Q: The target is a bacterial HEAT repeat domain-containing protein: MSNKFLIQALQEHNLPVWDKLHIVLDLAEKKDNEIYPIILDFIEQPEFKRCKGTLIYALENYPPEPLFEKAIDWLIHGEFEVAHGAFNIINKISKLSGDQVDNAYEIIKTFSTNHQNERWRTELLNDVLDMFE

The starting minibinder is: MDEELRKFLFLRNLHLAYDRMLPGLGRRGRDSKENLEAFLKAYQEGVEVIEDTGDPEKAQDILYDEVDEIAN

A: Structures and binding outcomes here are all computed, with no experiment behind them.

Q: What happens with Arg12Tyr, Arg20Lys and Asp68His? Binder Arg20 rests against the target's Tyr57, while the other two only graze the target.

A: The calculation strongly disfavors this mutant. It yields no reliable placement, so there are no contacts to explain why.

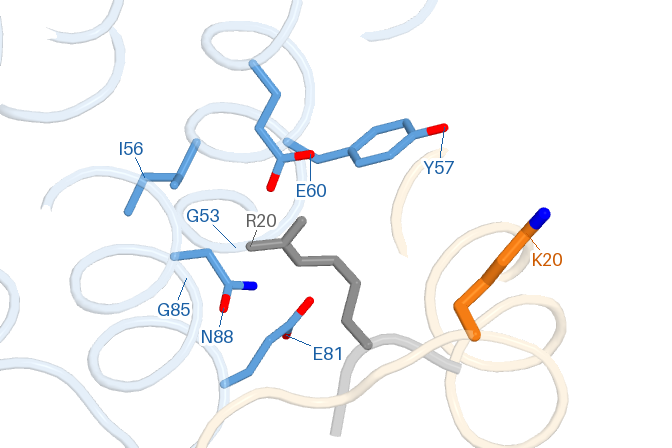
Arg20Lys, overlaid on the earlier pose near target Tyr57 and Glu81, with the old side chain gray, the new one orange and target residues blue. In every panel, a dashed line is a polar contact in that particular model; only those that persist from model to model count as bonds in the text.

Q: And Gly24Ala with Glu57Tyr? Binder Gly24 skims the target's Phe80 and His84, and Glu57 lies against its Arg50.

A: This pair is predicted to improve binding greatly and becomes the running best. Ala24 nestles against Phe80 and His84, while the new tyrosine contacts and hydrogen-bonds to both target Trp18 and Arg50. Each plausibly fills unused space, and alanine also suits a helix better than glycine.

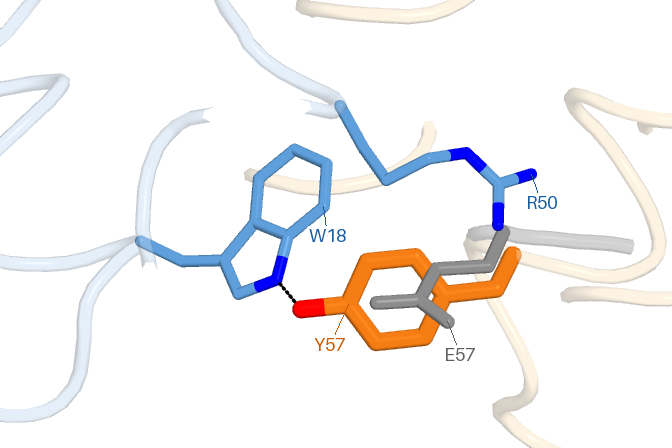
Glu57Tyr beside target Trp18 and Arg50.

Q: What about Leu16Met and Arg20Lys? Binder Leu16 brushes target Leu25; Arg20 touches target Tyr57 and bonds to Thr54 and Glu81.

A: The mutant is disfavored. Met16 reaches target Leu25 and Tyr57, and Lys20 keeps the Glu81 salt bridge but trades Thr54 for the Gly53 backbone. Binder Arg12 loses its hold on target His22 and Asp26, which may offset the gains.

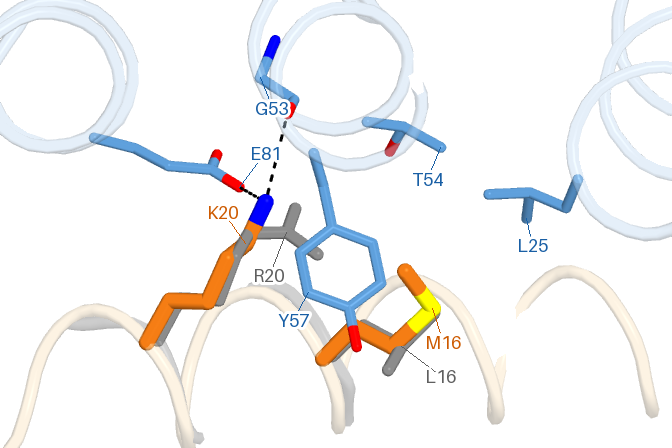
Arg20Lys and Leu16Met near target Leu25, Thr54, Tyr57 and Glu81.

Q: How do Arg27Gln and Tyr57Trp fare? Binder Arg27 leans on target Phe87, and the tyrosine engages Trp18 and Arg50.

A: Predicted binding is essentially unchanged, so the running best stays. Gln27 hardly reaches the target. Trp57 lacks the hydrogen bond to Trp18 but covers Trp18, Arg50 and Cys51, suggesting that another large aromatic can serve here.

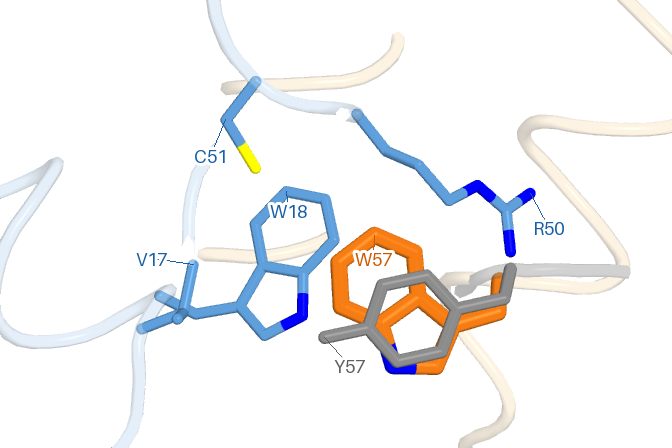
Tyr57Trp among target Trp18, Arg50 and Cys51.

Q: What of Arg12Lys with Tyr57Glu? Binder Arg12 holds target His22 and Asp26, and the tyrosine spans Trp18 and Arg50.

A: They are predicted to impair binding. Lys12 makes no lasting contact, and Glu57 only grazes Arg50. An opposite charge seems a poor substitute for the ring, though either edit could contribute.

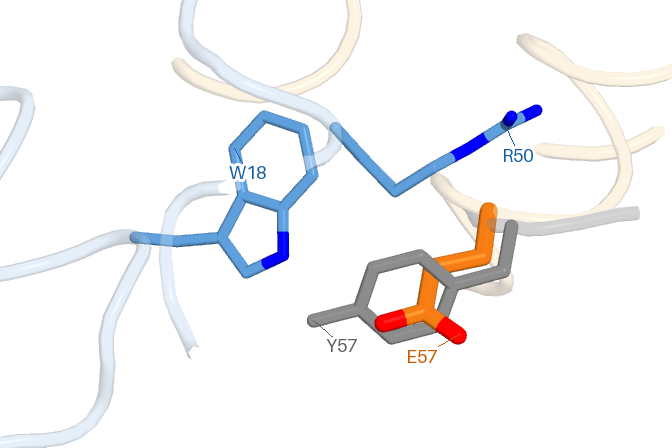
Tyr57Glu near target Trp18 and Arg50.

Q: Suppose Tyr57Glu comes with Thr53Ser instead, at a helix 2 position off the interface?

A: This too is disfavored. Ser53 stays clear of the target, while Glu57 touches Arg50 but leaves Trp18. That points more directly to the missing ring.

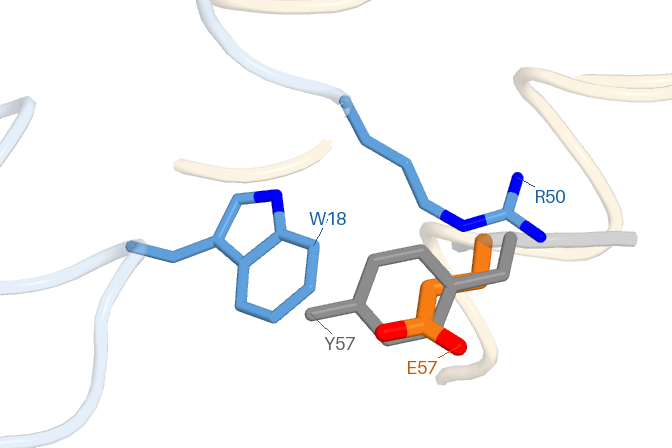
Tyr57Glu with target Trp18 and Arg50.

Q: What about Phe10Met and Arg30Lys? Binder Phe10 meets target Trp18; Arg30, in a loop, pairs with Glu123 near the like-charged Arg119.

A: Predicted binding is impaired. Met10 still meets Trp18, but Lys30 disengages. Losing that salt bridge may matter, as may the loss of binder Arg12's bridge to Asp26.

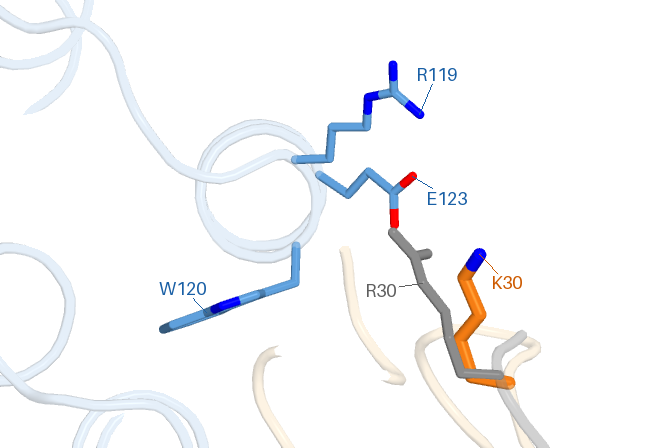
Arg30Lys near target Arg119 and Glu123.

Q: And Phe10Gln, Asn13Ile and Arg28Ser? The first two touch target Trp18, with Asn13 also hydrogen-bonding to Thr54. Arg28 lies among target Phe80, His84, Trp120, Glu123 and Leu124 and pairs with Asp127.

A: The calculation disfavors the combination. Gln10 keeps Trp18, and Ile13 touches Trp18 and Leu21, but Ser28 merely brushes Glu123. The likeliest cost is arginine's long, charged side chain.

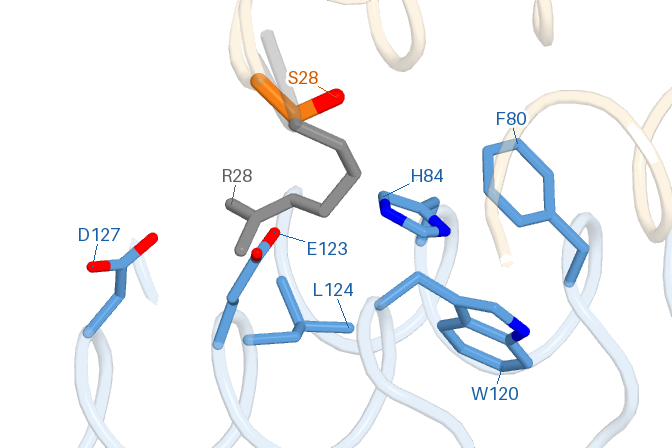
Arg28Ser near target Phe80, His84, Trp120 and Asp127.

Q: What if Phe10Gln, at target Trp18, joins Met21Gln and Thr53Glu? Binder Met21 sits against target Phe80 and Glu81; Thr53 faces no partner.

A: This mutant is predicted to impair binding. Both glutamines keep the old partners, and Glu53 finds none, so the contacts explain little. A polar amide may suit Phe80 less well than methionine does.

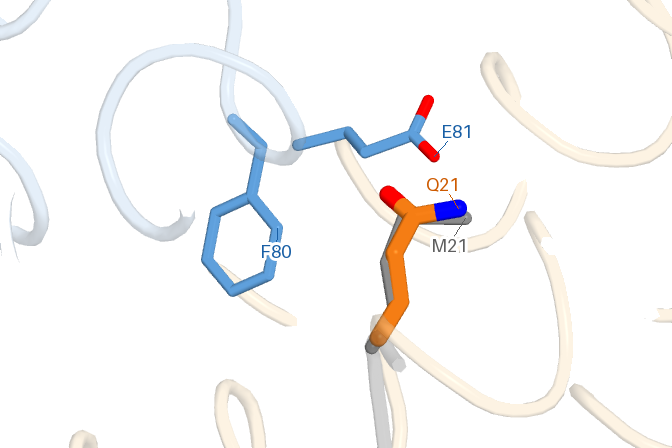
Met21Gln beside target Phe80 and Glu81.

Q: How about Met21Gln with Tyr64Phe and Val67Ala? Like Met21, binder Val67 touches target Phe80, and Tyr64 hydrogen-bonds to Glu81.

A: These are strongly disfavored, with no dependable pose. Removing a hydroxyl while reducing the nonpolar cover on Phe80 could be responsible, but the edits cannot be separated.

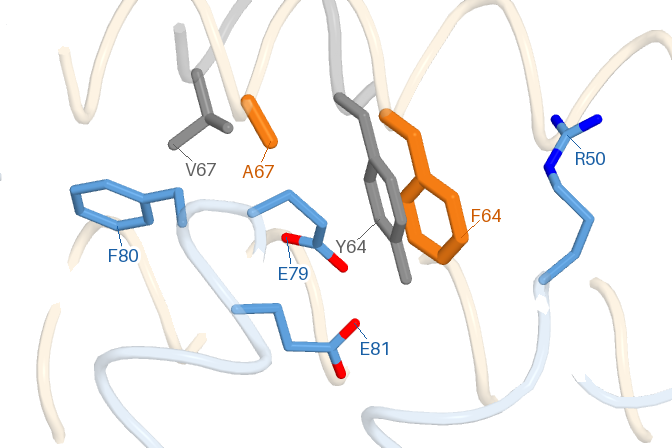
Tyr64Phe and Val67Ala, overlaid on the earlier pose near target Glu79, Phe80 and Glu81.

Q: What do Leu25Tyr and Tyr57His do? Binder Leu25 contacts target Phe80, and the tyrosine spans Trp18 and Arg50.

A: They are predicted to impair binding severely. Tyr25 still contacts Phe80, while His57 keeps Trp18 but loses Arg50 and the hydrogen bonds. Histidine may be too small, and Tyr25 may be too bulky.

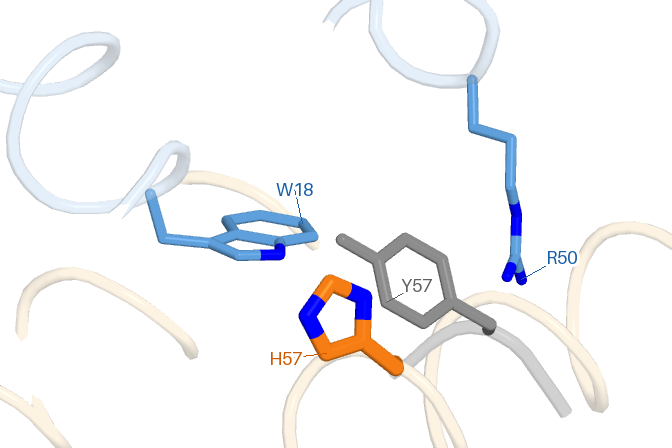
Tyr57His near target Trp18 and Arg50.

Q: What about Phe10Gln and Asn13Ile, both at target Trp18, with Val47Ala, away from the interface?

A: The calculation favors this mutant, making it the running best. Gln10 retains Trp18, and Ile13 gives up the Thr54 hydrogen bond while adding nonpolar contact with target Leu21, a plausible gain. The same pair was disfavored alongside Arg28Ser, which implicates that edit, although Ala47 may also help.

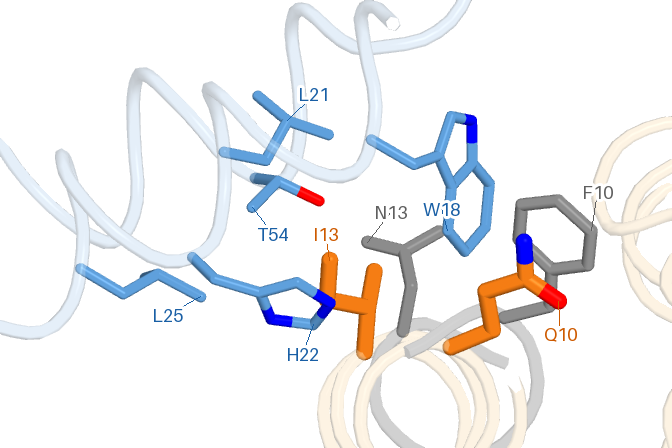
Asn13Ile and Phe10Gln near target Trp18, Leu21 and Thr54.

Q: And Ala17Lys with Arg20Met? Binder Ala17 scarcely reaches target Glu81, while Arg20 pairs with it and touches target Tyr57.

A: Binding is predicted to improve, and this becomes the running best. Lys17 takes over the Glu81 salt bridge, hydrogen-bonds to Thr54 and lies along Trp18; Met20 rests against Glu81. The positive charge seems better placed at 17, one helical turn earlier.

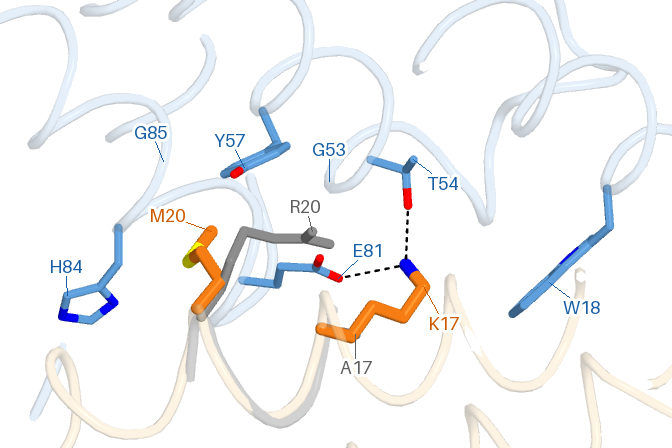
Arg20Met and Ala17Lys near target Trp18, Thr54, Tyr57 and Glu81.

Q: What follows from Leu25Asn and Arg28His? Both old residues touch target Phe80, and Arg28 also bonds to His84 and Asp127.

A: The mutant is heavily disfavored and cannot be placed with confidence. Asparagine is more polar than leucine, and histidine lacks arginine's reach and reliable charge, so both may weaken this patch.

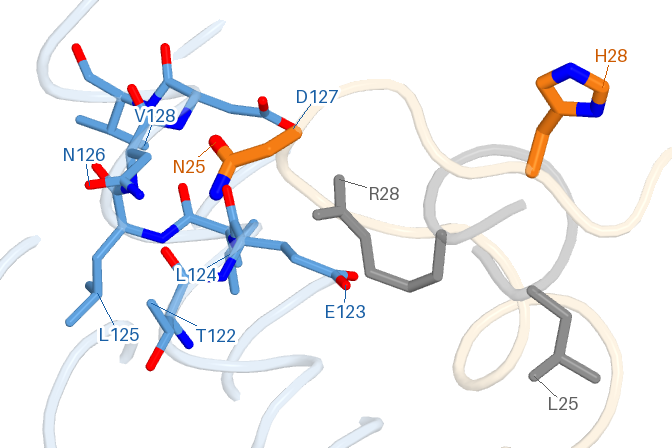
Arg28His and Leu25Asn, overlaid on the earlier pose near target Glu123, Leu124 and Asp127.

Q: What of Arg6Tyr, Arg12Tyr and Arg28Pro? These arginines pair with target Asp19, Asp26 and Asp127, respectively.

A: A large loss of binding is predicted. Tyr6 finds Trp18, but Tyr12 and Pro28 disengage, and binder Arg27 shifts to Glu123 and Asp127. The lost salt bridges probably hurt, and proline may distort helix 1.

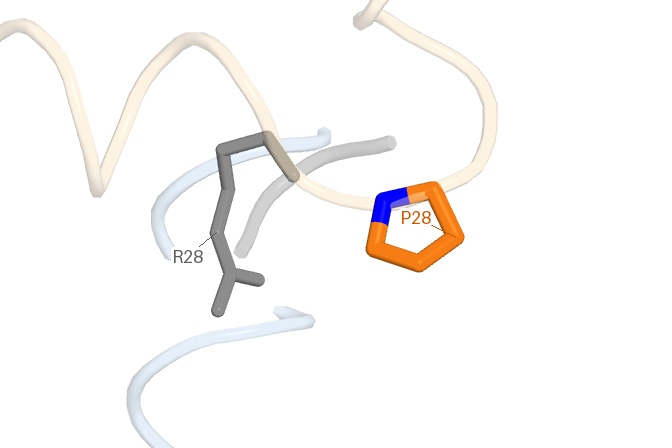
Arg28Pro, with the earlier binder overlaid on the new pose and no target residue near enough to draw.

Q: How do Met20Arg, Tyr57Glu and Gln60Met fare? Binder Met20 touches target Glu81; the tyrosine covers Trp18, Arg50 and Cys51; Gln60 touches Trp18 and bonds to the Arg50 backbone.

A: They are disfavored. Arg20 meets target Tyr57 and Glu60, but the binder's Glu57 and Met60 keep only Trp18. Letting go of the Arg50 loop probably outweighs the new salt bridge.

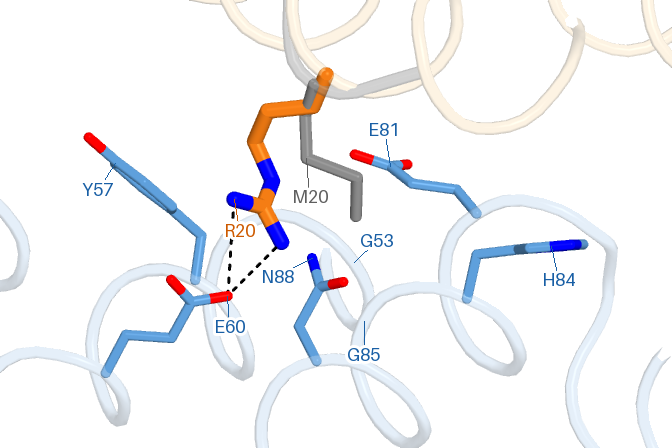
Met20Arg near target Tyr57, Glu60 and Glu81.

Q: And Ala24Leu with Tyr57Val? Binder Ala24 sits against target Phe80 and His84, and the tyrosine against Trp18, Arg50 and Cys51.

A: The pair is predicted to impair binding. Val57 just skims Arg50, so being nonpolar seems insufficient there. Leu24 keeps its partners but may crowd its neighbors, since binder Leu25 loses Phe80 and Arg28 loses its His84 hydrogen bond.

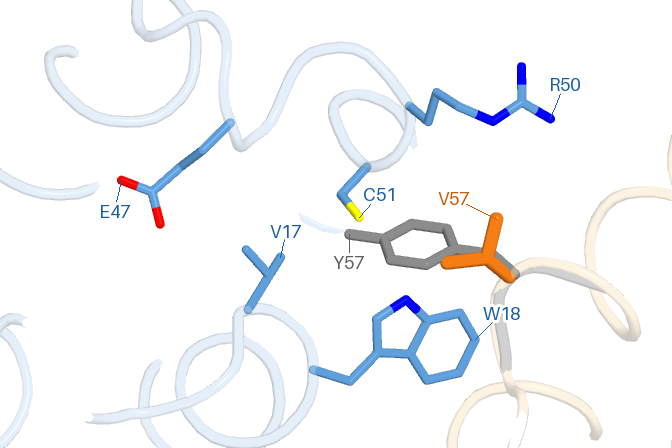
Tyr57Val near target Trp18, Arg50 and Cys51.

Q: What about Leu16Gly and Lys17Pro? Binder Leu16 touches target Leu25 and Tyr57, and Lys17 engages Trp18, Thr54 and Glu81.

A: The calculation disfavors them sharply. Gly16 loses contact, and Pro17 only rests against Glu81, without the salt bridge. Adjacent glycine and proline probably destabilize the helix as well.

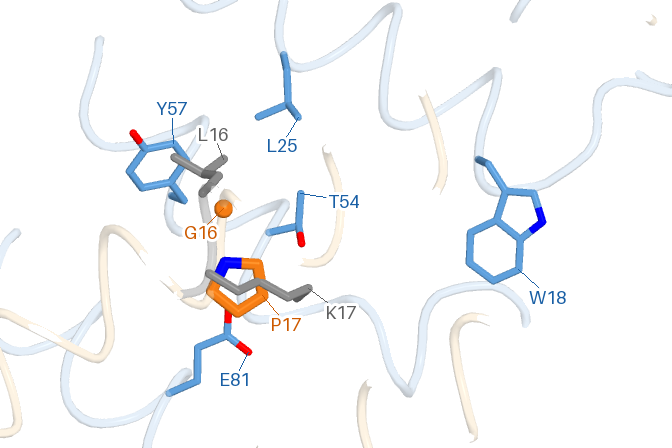
Lys17Pro and Leu16Gly near target Trp18, Leu25, Thr54, Tyr57 and Glu81.

Q: What happens with Arg27Trp, Arg30Asn and Asp61Gly? Binder Arg27 touches target Phe87, Arg30 pairs with Glu123, and Asp61 pairs with Arg50.

A: Predicted binding is impaired. Trp27 contacts His84 and Phe87, but Asn30 and Gly61 cannot keep the salt bridges, which likely cost more than the ring gains.

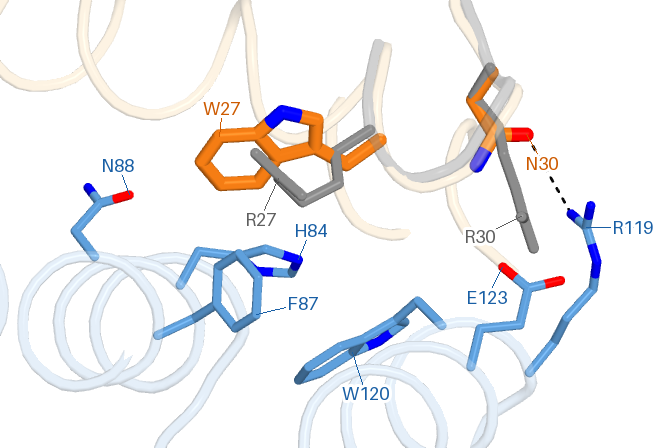
Arg27Trp and Arg30Asn near target His84, Phe87, Arg119 and Glu123.

Q: Which design is best overall?

A: The one carrying Phe10Gln, Asn13Ile, Ala17Lys, Arg20Met, Gly24Ala, Val47Ala and Glu57Tyr. It has a confidently modelled interface and is predicted to bind far better than the start.

Its sequence is: MDEELRKFLQLRILHLKYDMMLPALGRRGRDSKENLEAFLKAYQEGAEVIEDTGDPYKAQDILYDEVDEIAN

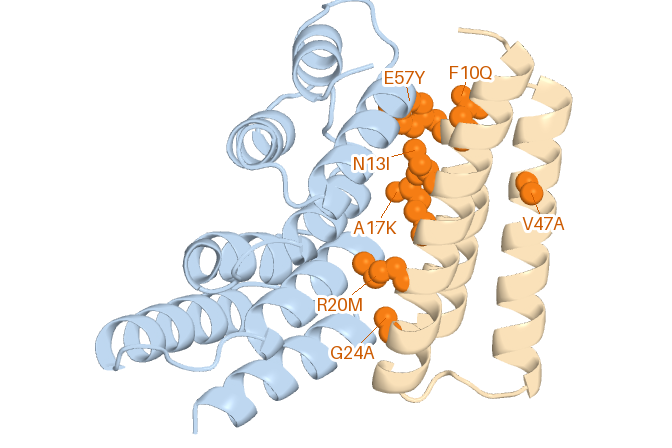
The final complex, with the target pale blue, the binder pale orange and side chains that differ from the start as orange spheres.

Q: What does this target want from a binder?

A: The predictions favor helices 1 and 3 covering the surfaces around target Trp18 and Phe80. The first suits a large aromatic at binder position 57, isoleucine at 13 and Gln60 bonding to the Arg50 backbone. The second suits nonpolar Met21, Leu25 and Val67, with a small alanine at 24.

They also favor matched charges: binder Lys17 with target Glu81, Arg28 with Asp127, and Asp61 with Arg50, supported by Arg6, Arg12 and Arg30 facing other acidic residues. Tyr64 adds hydrogen bonds to target Glu79 and Glu81.

Disfavored mutants shrink position 57, replace Arg28, put polar residues against Phe80, or bring proline or glycine into the helices. Because the edits come in groups, these patterns are firmer than the case for any single residue.